Reading a nanobody interface, one edit at a time

One glutamate stands out on this patch of the target, a DUF3291 domain-containing protein from Pseudomonadota. It carries a negative charge at the end of a helix, just before a short loop, and a nanobody sits against it.

Target sequence: MAILAQFDLVKPKHLKSDPRMDGFYSSTAYVNGLADAHPGFIWREVQDNQQLLDELWGEGYLYTLSLWKSPAALKDFLYKTPHNDFRLRGAEWFLPISKPRVVMWWVDEGHIPTLYEAHQRLQLLWEIGPSREAFDLKSSESAMVLS

Starting nanobody sequence: QVQLVESGGGLVQAGDSLRLSCAASGRTFGIYADGWFRQALGKEREFVAVITWDSGLTYYTDSVKGRFTISRDNAKNTVYLQMNSLKPEDTAVYYCARLTKPSRGGGLEPEAFDYWGQGTQVTVSS

The predicted pose of the binder on its target:
């Protein structure tokens, strides 16, 4: 059975020590708890991979990497839980990124995605647009038909 | 107009190698990717490999990873598929294809590619 992988890349406006980032960093445990408790949640990356992230995208980025039962479950978490309030504040904390910064793809049960895998999938989305192998939330309805 | 012409197919034994070539001609702006597909007798055409135009990123279907390599020679306007350690299951007509529009959700499906070659037969005997 196919499982949804999701990778999200953000670039903070300010250093972690800057009080303007307090709303973001003080909320992360709460938001992670909302995800962990969601009926469609499977797994999220908790290891510190900052060195590899810097090598792949350059310094100054943060990321999330997670597994969900379906695009519908992920959309429900993002938009229909208190996570939505956190999401709407994103412009306070993160620089805009002109290229896509969120990518999804299908994995088999038991597969744990890697940052290298996420990098390849995001690059596919950037260069050829949405596909079964790399899609975004807007195109996720088409990807469900194709899976 | 774009024309794609495959070559390099043939009959080989399991474990052998072949290199397919896809010569492109004509003018096209907005090239996004070149790829290889294959169609075995009685089966649907399936994705094999793609190389993207901007970064040269390569992506492969699982059954060929580690055995096949896609590459591009821009000076010759030619895309290659190096096929090593061939198996009887690789027997198919191999097609070169070009993507000239951004995908809207089926980017590695045959329907997303707008230019196609006529195909070259690869037969791998046991």
């Amino acid at each position: 059975m196919a499982i949804l992988a999701q990778f999200d890349l953000v670039k903070p406006k300010h250093l972690k020590s800057d009080p303007r980032m307090d709303g973001f960093y003080s909320s992360t445990a709460y938001v992670n708890g909302l995800a962990d408790a969601h009926p469609g949640f499977i797994w999220r990356e908790v290891q510190d991979n900052q060195q590899l992230l810097d090598e792949l995208w350059g310094e100054g980025y943060l990321y999330t990497l997670s597994l969900w039962k379906s695009p519908a479950a992920l959309k429900d978490f993002l938009y229909k839980t208190p996570h939505n309030d956190f999401r709407l504040r994103g412009a306070e904390w993160f620089l805009p990124i002109s290229k896509p910064r969120v990518v999804m793809w299908w994995v088999d049960e038991g597969h744990i995605p890697t940052l290298y895998e996420a990098h390849q999938r995001l690059q596919l989305l950037w260069e050829i647009g949405p596909s079964r192998e790399a899609f975004d939330l807007k195109s996720s309805e088409s990807a469900m038909v194709l899976s | 107009q774009v024309q794609l012409v495959e070559s390099g197919g043939g009959l080989v034994q399991a474990g052998d190698s072949l290199r397919l070539s896809c010569a492109a001609s004509g003018r096209t702006f907005g090239i996004y990717a070149d790829g290889w597909f294959r169609q075995a007798l009685g089966k649907e055409r399936e994705f094999v490999a793609v190389i993207t135009w901007d970064s040269g990123l390569t992506y492969y279907t699982d059954s060929v990873k580690g055995r096949f390599t896609i590459s591009r020679d821009n000076a010759k306007n030619t895309v290659y598929l190096q096929m090593n350690s061939l198996k009887p299951e690789d027997t198919a007509v191999y097609y070169c294809a070009r993507l000239t529009k951004p995908s809207r959700g089926g980017g590695l499906e045959p329907e997303a590619f707008d230019y196609w070659g006529q195909g070259t037969q690869v037969t791998v005997s046991s």

That glutamate is E127. In the starting design, three residues of the binder's CDR2 loop (T52, D54 and S55) hydrogen-bond to it, although D54 is itself an acid and brings a like charge close. Further along CDR2, L57 and Y59 lie on the target's helix, around Q120, R121 and L124. The binder's CDR3 covers the other side: L99 and L108 rest on the target's I128, while S103, G105 and G107 pair backbone to backbone with I128 or P130. Binder and target are each numbered sequentially from the first residue shown.

Structures and outcomes here are all computed: each result is a predicted change in binding, not a measured one. Each variant is compared with the reference, meaning the best design so far, and replaces it only if predicted to be better.

1. The first variant carries Y32A in CDR1. Log entry: Y32A against the starting design, predicted far better. It becomes the reference. Y32 only grazes the target's E127 and I128, and A32 still grazes E127. Elsewhere, the backbone of the binder's T58 gains a hydrogen bond to Q120, while S103 loses its contacts with I128, G129 and P130. The edit removes a bulky ring that was doing little, but the contacts don't explain so large a gain.

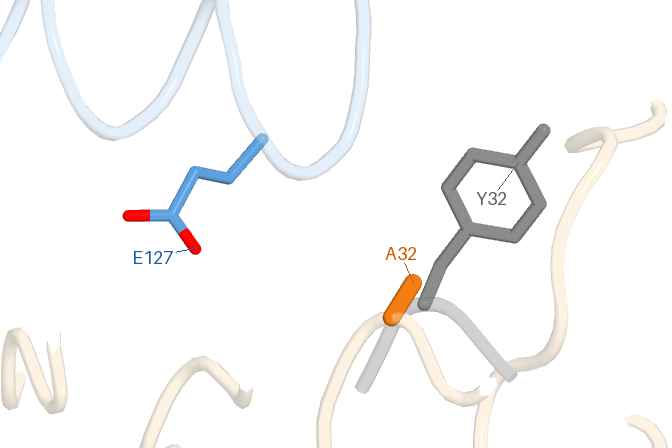
Close-up of Y32A near target residue E127, with the old side chain in gray, the new one in orange and the target in blue. These views use one predicted model apiece and draw its polar contacts as dashes; the text goes by what most predictions agree on, which may be fewer bonds.

2. The next variant is S55A, in CDR2. This edit is expected to lower affinity for the target, and by a large margin, so the reference stays. In the reference, S55 bonds to E127 twice, once through its backbone and once through its side chain. With A55 the model finds no clear placement for the residue. A likely reason is the missing hydroxyl: alanine's side chain cannot hydrogen-bond to the glutamate.

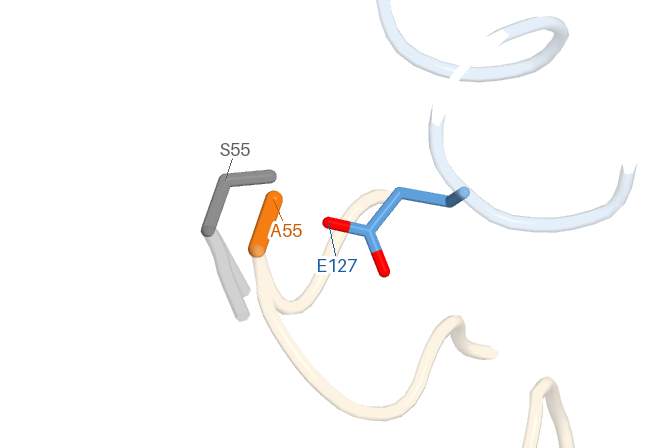
Close-up of S55A beside target residue E127.

3. This variant pairs D54S with S55H, neighbors in CDR2. Think of the pair as a neutral edit for predicted binding; the reference is unchanged. S54 loses the backbone hydrogen bond to E127 and merely grazes it, though the like charge is gone too. H55 keeps a side-chain hydrogen bond to E127 and also rests against it. Histidine can hydrogen-bond as serine does, which may be why position 55 tolerates it here.

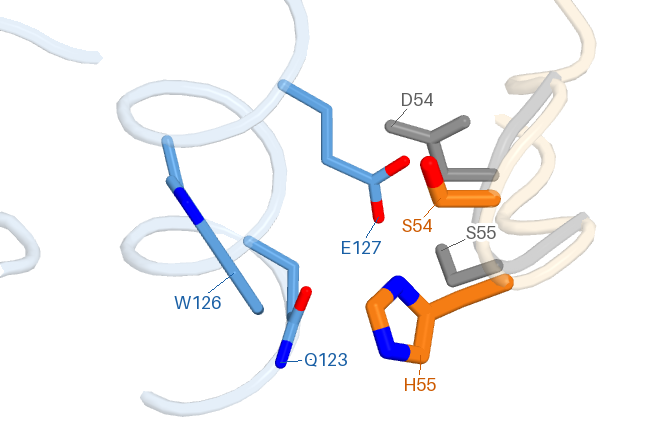
Close-up of D54S and S55H near target residues Q123, W126 and E127.

4. L108K changes a CDR3 residue. Log entry: L108K against the reference, predicted far worse, so it is not carried forward. L108 nestles against the target's I128 and E133. K108 has no settled position in the model. The lysine might have been drawn to the acid at E133, but no such contact appears. The likelier lesson is that a charged side chain is a poor substitute for a greasy one against I128.

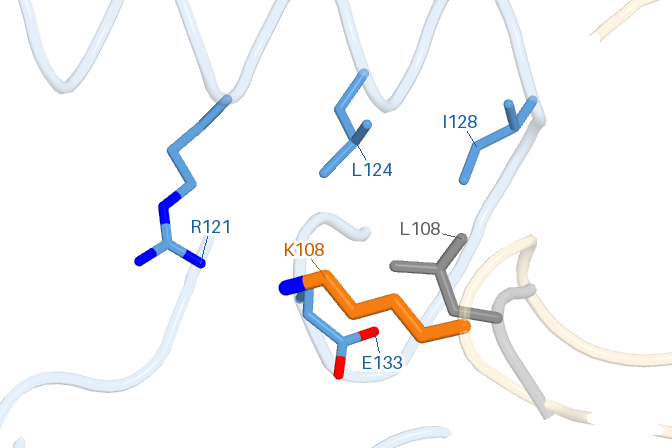
Close-up of L108K, laid onto the earlier design's pose, near target residues R121, L124, I128 and E133.

5. Three CDR3 edits arrive together: L99Q, P102K and G107A. The trio is expected to raise affinity for the target, and it becomes the new reference. Q99 still rests on I128. P102 had no steady contact, whereas K102's side chain hydrogen-bonds to the backbone of W126 and lies along E127, I128 and G129. A107 touches I128 and pairs with P130 through its backbone. Lysine's positive charge should suit a site with E127 in it, but the three edits can't be credited separately.

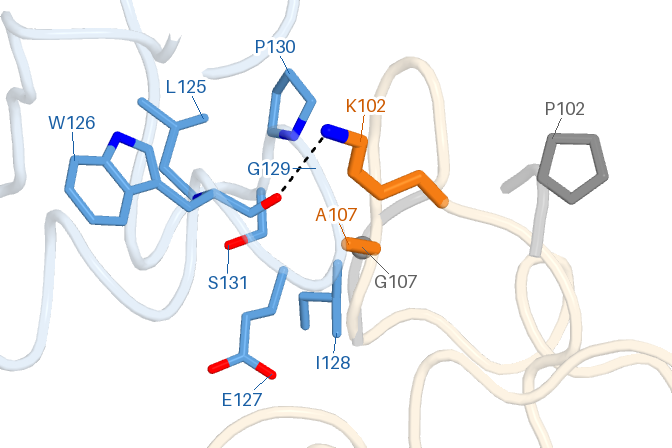
Close-up of P102K and G107A near target residues W126, E127, I128, G129 and P130.

6. This variant combines G105L and L108Y, both in CDR3. Think of the pair as a severe downgrade to predicted binding; the reference stays. G105 only brushes P130, while L108 packs against I128 and E133. Neither new side chain settles in the model. Tyrosine is larger than leucine and carries a polar hydroxyl, so it may not fit L108's place, but with two edits at once the blame remains open.

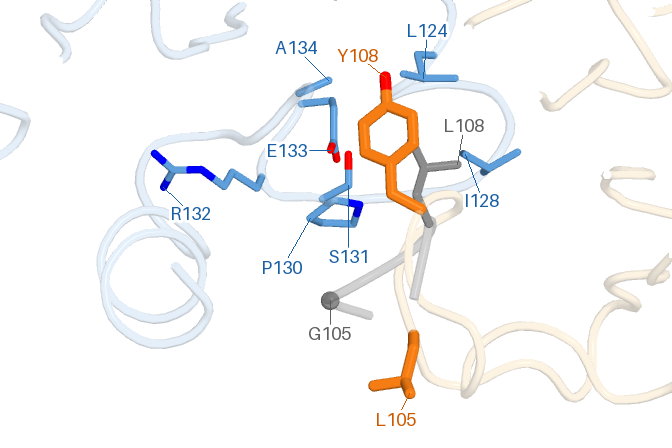
Close-up of G105L and L108Y, laid onto the earlier design's pose, near target residues I128, P130, R132 and E133.

7. K102P and S103A sit side by side in CDR3. Log entry: K102P with S103A against the reference, predicted equivalent, so the reference is kept. P102 gives up the hydrogen bond to W126's backbone and the contact with G129, yet still covers E127 and I128. A103 keeps its pairing with I128, plausibly because that bond runs between backbones and doesn't need serine's hydroxyl. The binder's A107 also picks up contact with G129.

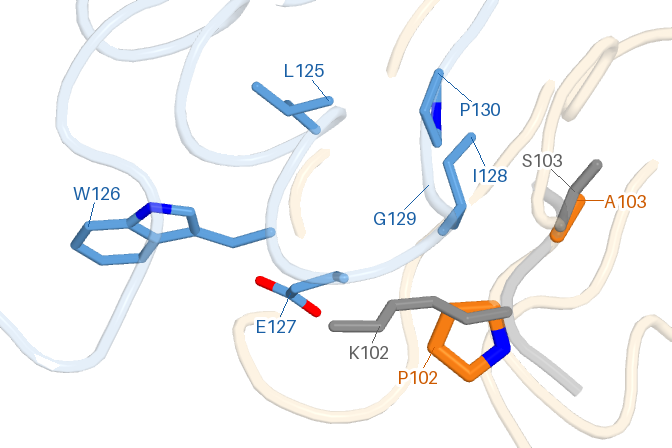
Close-up of K102P and S103A near target residues W126, E127, I128 and G129.

8. Here G105L is tried alone. The edit is expected to leave affinity for the target about where it was, and the reference doesn't change. L105 reaches S142 on the target, and the binder's A107 and E109 gain contacts with G129 and M144. These extra touches bring no predicted benefit, perhaps because a greasy leucine gains little from a polar serine. The result also shifts suspicion for the sixth variant's failure toward L108Y, or toward the combination.

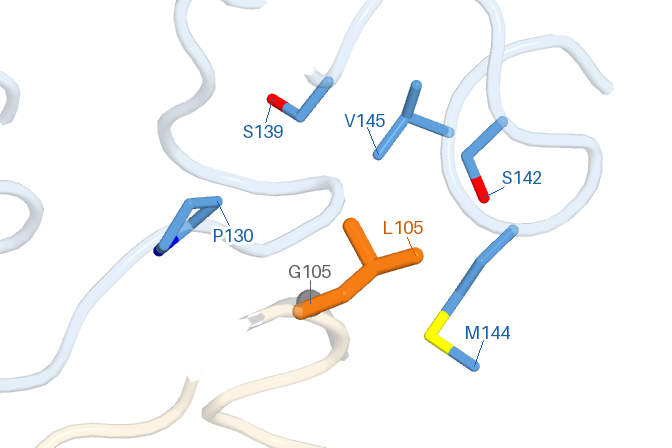
Close-up of G105L near target residues P130, S139, S142 and M144.

9. K102S returns to position 102 in CDR3, this time with a single edit. Think of it as a large downgrade to predicted binding; the reference remains. K102 hydrogen-bonds to W126's backbone and lies over E127, I128 and G129, whereas S102 has no clear placement. Proline was tolerated here alongside S103A, so losing the charge can't be the whole story. Serine may simply be too short and too polar, with neither lysine's reach nor proline's nonpolar surface.

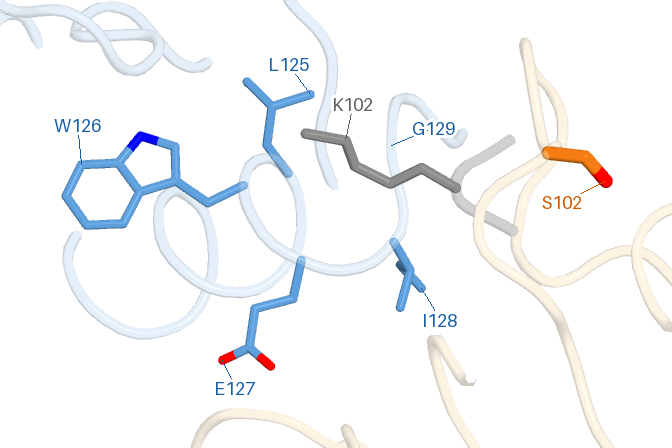
Close-up of K102S, laid onto the earlier design's pose, near target residues W126, E127, I128 and G129.

10. Q99S and K102R are both in CDR3. Log entry: Q99S with K102R against the reference, predicted worse, and not adopted. R102 holds everything K102 held and adds a hydrogen bond to the backbone of L125. S99, however, loses the contact that Q99 had with I128. The shorter side chain at 99 is therefore the more visible cost, although the two edits were never tested apart.

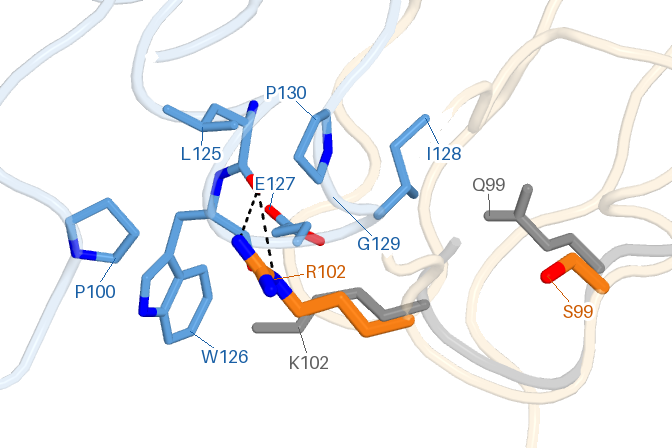
Close-up of Q99S and K102R near target residues L125, W126, E127 and I128.

11. This variant joins Y59R in CDR2 with L108Q in CDR3. The pair is expected to lower affinity for the target sharply, so the reference stands. Y59 lies across Q120, R121, L124 and E133 and hydrogen-bonds to R121; L108 covers I128 and E133. Both replacements lose any clear position. Arginine would set a positive charge near R121's own, and glutamine is more polar than leucine. Either could hurt, and this variant can't say which does.

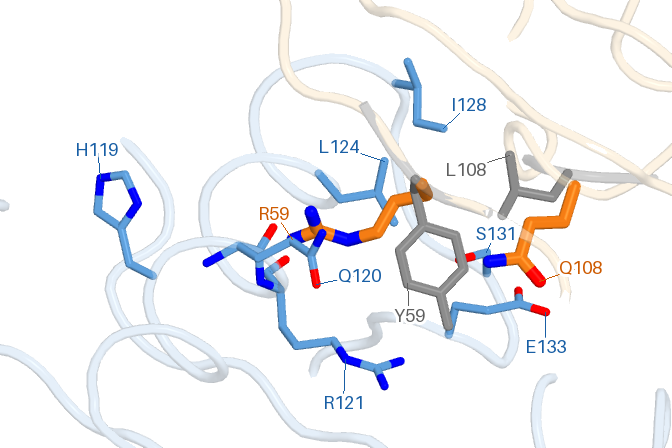
Close-up of Y59R and L108Q, laid onto the earlier design's pose, near target residues R121, L124, I128 and E133.

12. D54K and L57I are both in CDR2. Think of the pair as an upgrade to predicted binding, and as the new reference. K54 keeps the backbone hydrogen bond to E127 that D54 made, while I57 covers the same Q120, Q123 and L124 as L57. The clearest change is in charge: an acid beside E127 gives way to a base, which should ease repulsion. No salt bridge is seen, though, and L57I may contribute.

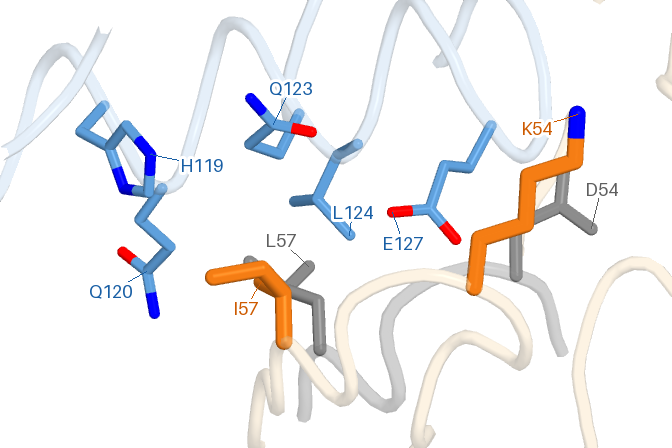
Close-up of D54K and L57I near target residues Q120, Q123, L124 and E127.

13. Three CDR2 edits come together: V50F, T52I and Y59R. Log entry: V50F, T52I and Y59R against the reference, predicted far worse, leaving the reference in place. V50 barely meets L124, but T52 hydrogen-bonds to E127 and Y59 spans R121, L124 and E133. None of the replacements finds a settled position. Isoleucine's side chain can't hydrogen-bond to E127, which is one plausible cost among three that can't be separated.

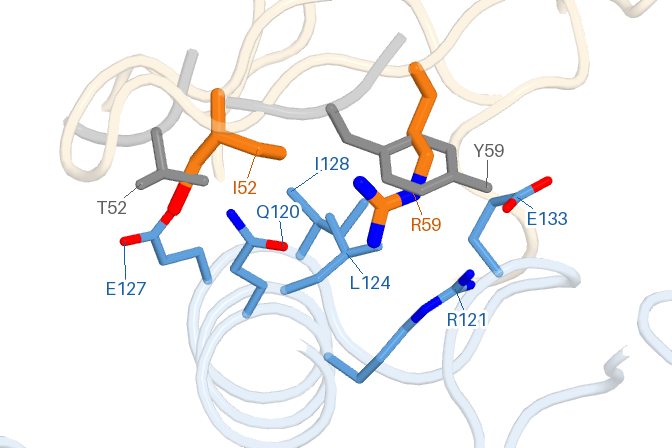
Close-up of T52I and Y59R near target residues R121, L124, E127 and E133.

14. K102H, G106L and A107N all fall in CDR3. The trio is expected to lower affinity for the target by a wide margin, and the reference holds. K102 has its contacts around W126 and E127, G106 and A107 both pair with P130 through their backbones, and A107 also touches I128 and G129. All three replacements lose a clear placement. Added bulk at 106 and 107 may crowd this tight stretch, but no single edit can be blamed.

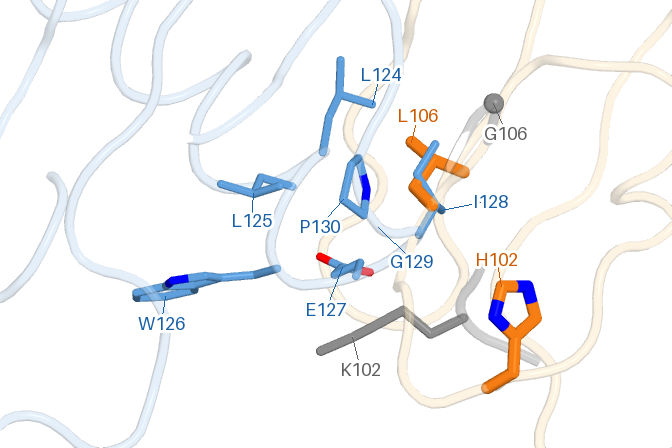
Close-up of K102H and G106L, laid onto the earlier design's pose, near target residues W126, E127, G129 and P130.

15. S103L is a single edit in CDR3. Think of it as a downgrade to predicted binding; it isn't carried forward. S103 pairs backbone to backbone with I128, but L103 loses that bond and only skims P130. The neighboring K102 also loses its contact with G129. Alanine kept the backbone pairing at this position, so leucine's greater size is the probable trouble.

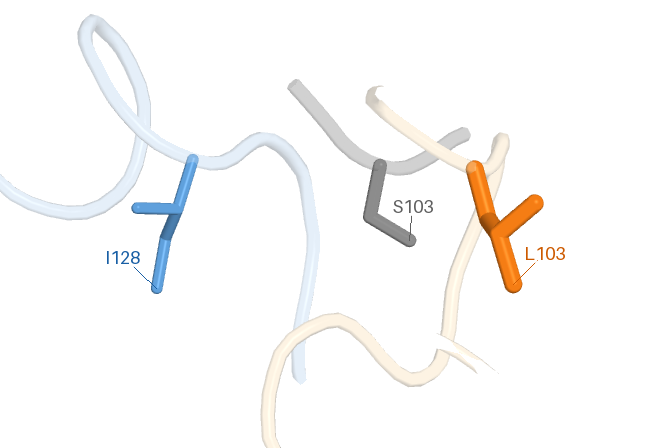
Close-up of S103L near target residue I128.

16. This variant spans two loops, with A33G in CDR1 and K101R and G105L in CDR3. Log entry: A33G, K101R and G105L against the reference, predicted equivalent, so nothing changes. G33 skims I128 just as A33 does, and position 101 has no steady contact before or after. L105 again finds S142, and the side chain of the binder's Q99 gains a hydrogen bond to I128's backbone. Edits at such lightly engaged positions plausibly have little to disturb.

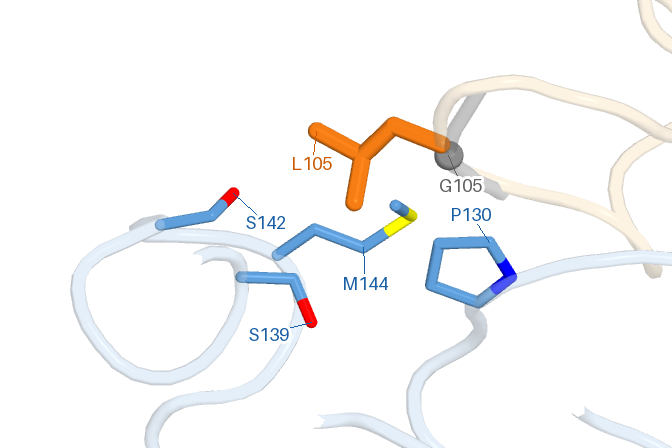
Close-up of G105L near target residues P130, S139, S142 and M144.

17. A33G now stands alone in CDR1. It is expected to leave affinity for the target roughly intact, and the reference stays. G33 still only skims I128. Around it, A32 comes to rest on I128 and Q99 hydrogen-bonds to I128's backbone, while K102 loses its hydrogen bond to the backbone of W126. These gains and losses may roughly cancel.

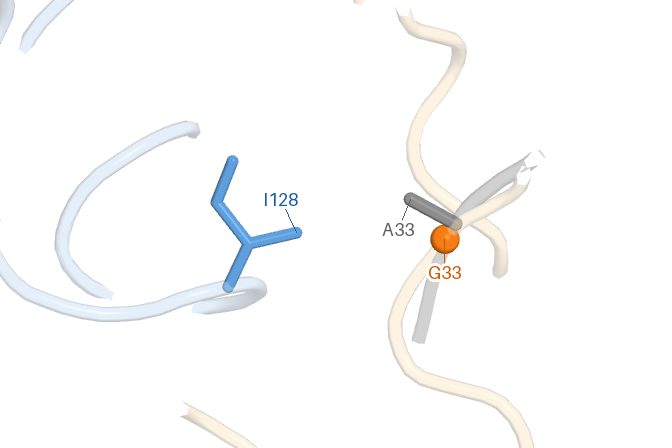
Close-up of A33G near target residue I128.

The best design overall is the twelfth variant, which carries Y32A, L99Q, P102K, G107A, D54K and L57I. It is predicted to bind far better than the starting nanobody.

Final nanobody sequence: QVQLVESGGGLVQAGDSLRLSCAASGRTFGIAADGWFRQALGKEREFVAVITWKSGITYYTDSVKGRFTISRDNAKNTVYLQMNSLKPEDTAVYYCARQTKKSRGGALEPEAFDYWGQGTQVTVSS

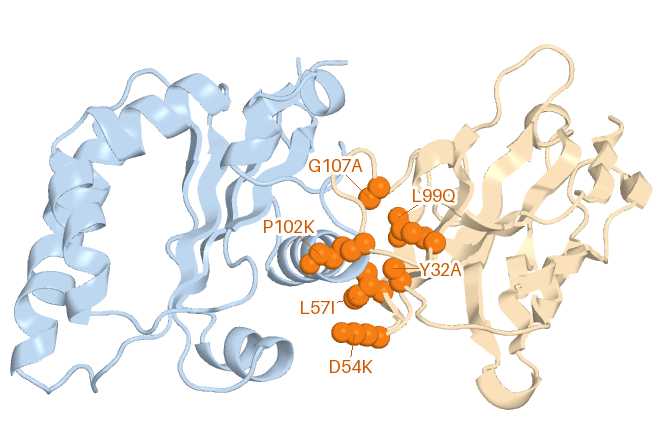
The whole final complex, with the target in pale blue, the binder in pale orange and the side chains that differ from the start as orange spheres.

What does this target want from a binder? Around E127, the predictions favor small hydrogen-bonding side chains at 52 and 55. Losing the hydroxyl at 55 is costly by itself, though histidine passed there alongside D54S. At 54, lysine looks preferable to an acid, with the caveat that it arrived together with L57I. Position 57 suits a greasy side chain, leucine or isoleucine, against the helix. Tyrosine belongs at 59: arginine failed there twice, but always in company.

In CDR3, keep leucine at 108 against I128 and E133. Lysine alone fails badly, and glutamine and tyrosine fail in combinations. At 102, lysine works well and serine does not, while proline is tolerated beside S103A. Keep 103 small so that its backbone can pair with I128, and keep 106 and 107 compact beside P130. Glutamine at 99 retains contact with I128, which serine loses. In CDR1, alanine at 32 is strongly favored over tyrosine, for reasons the contacts leave unclear. Changes at 33 and 105 appear to matter little, so new contacts there shouldn't be mistaken for better predicted binding.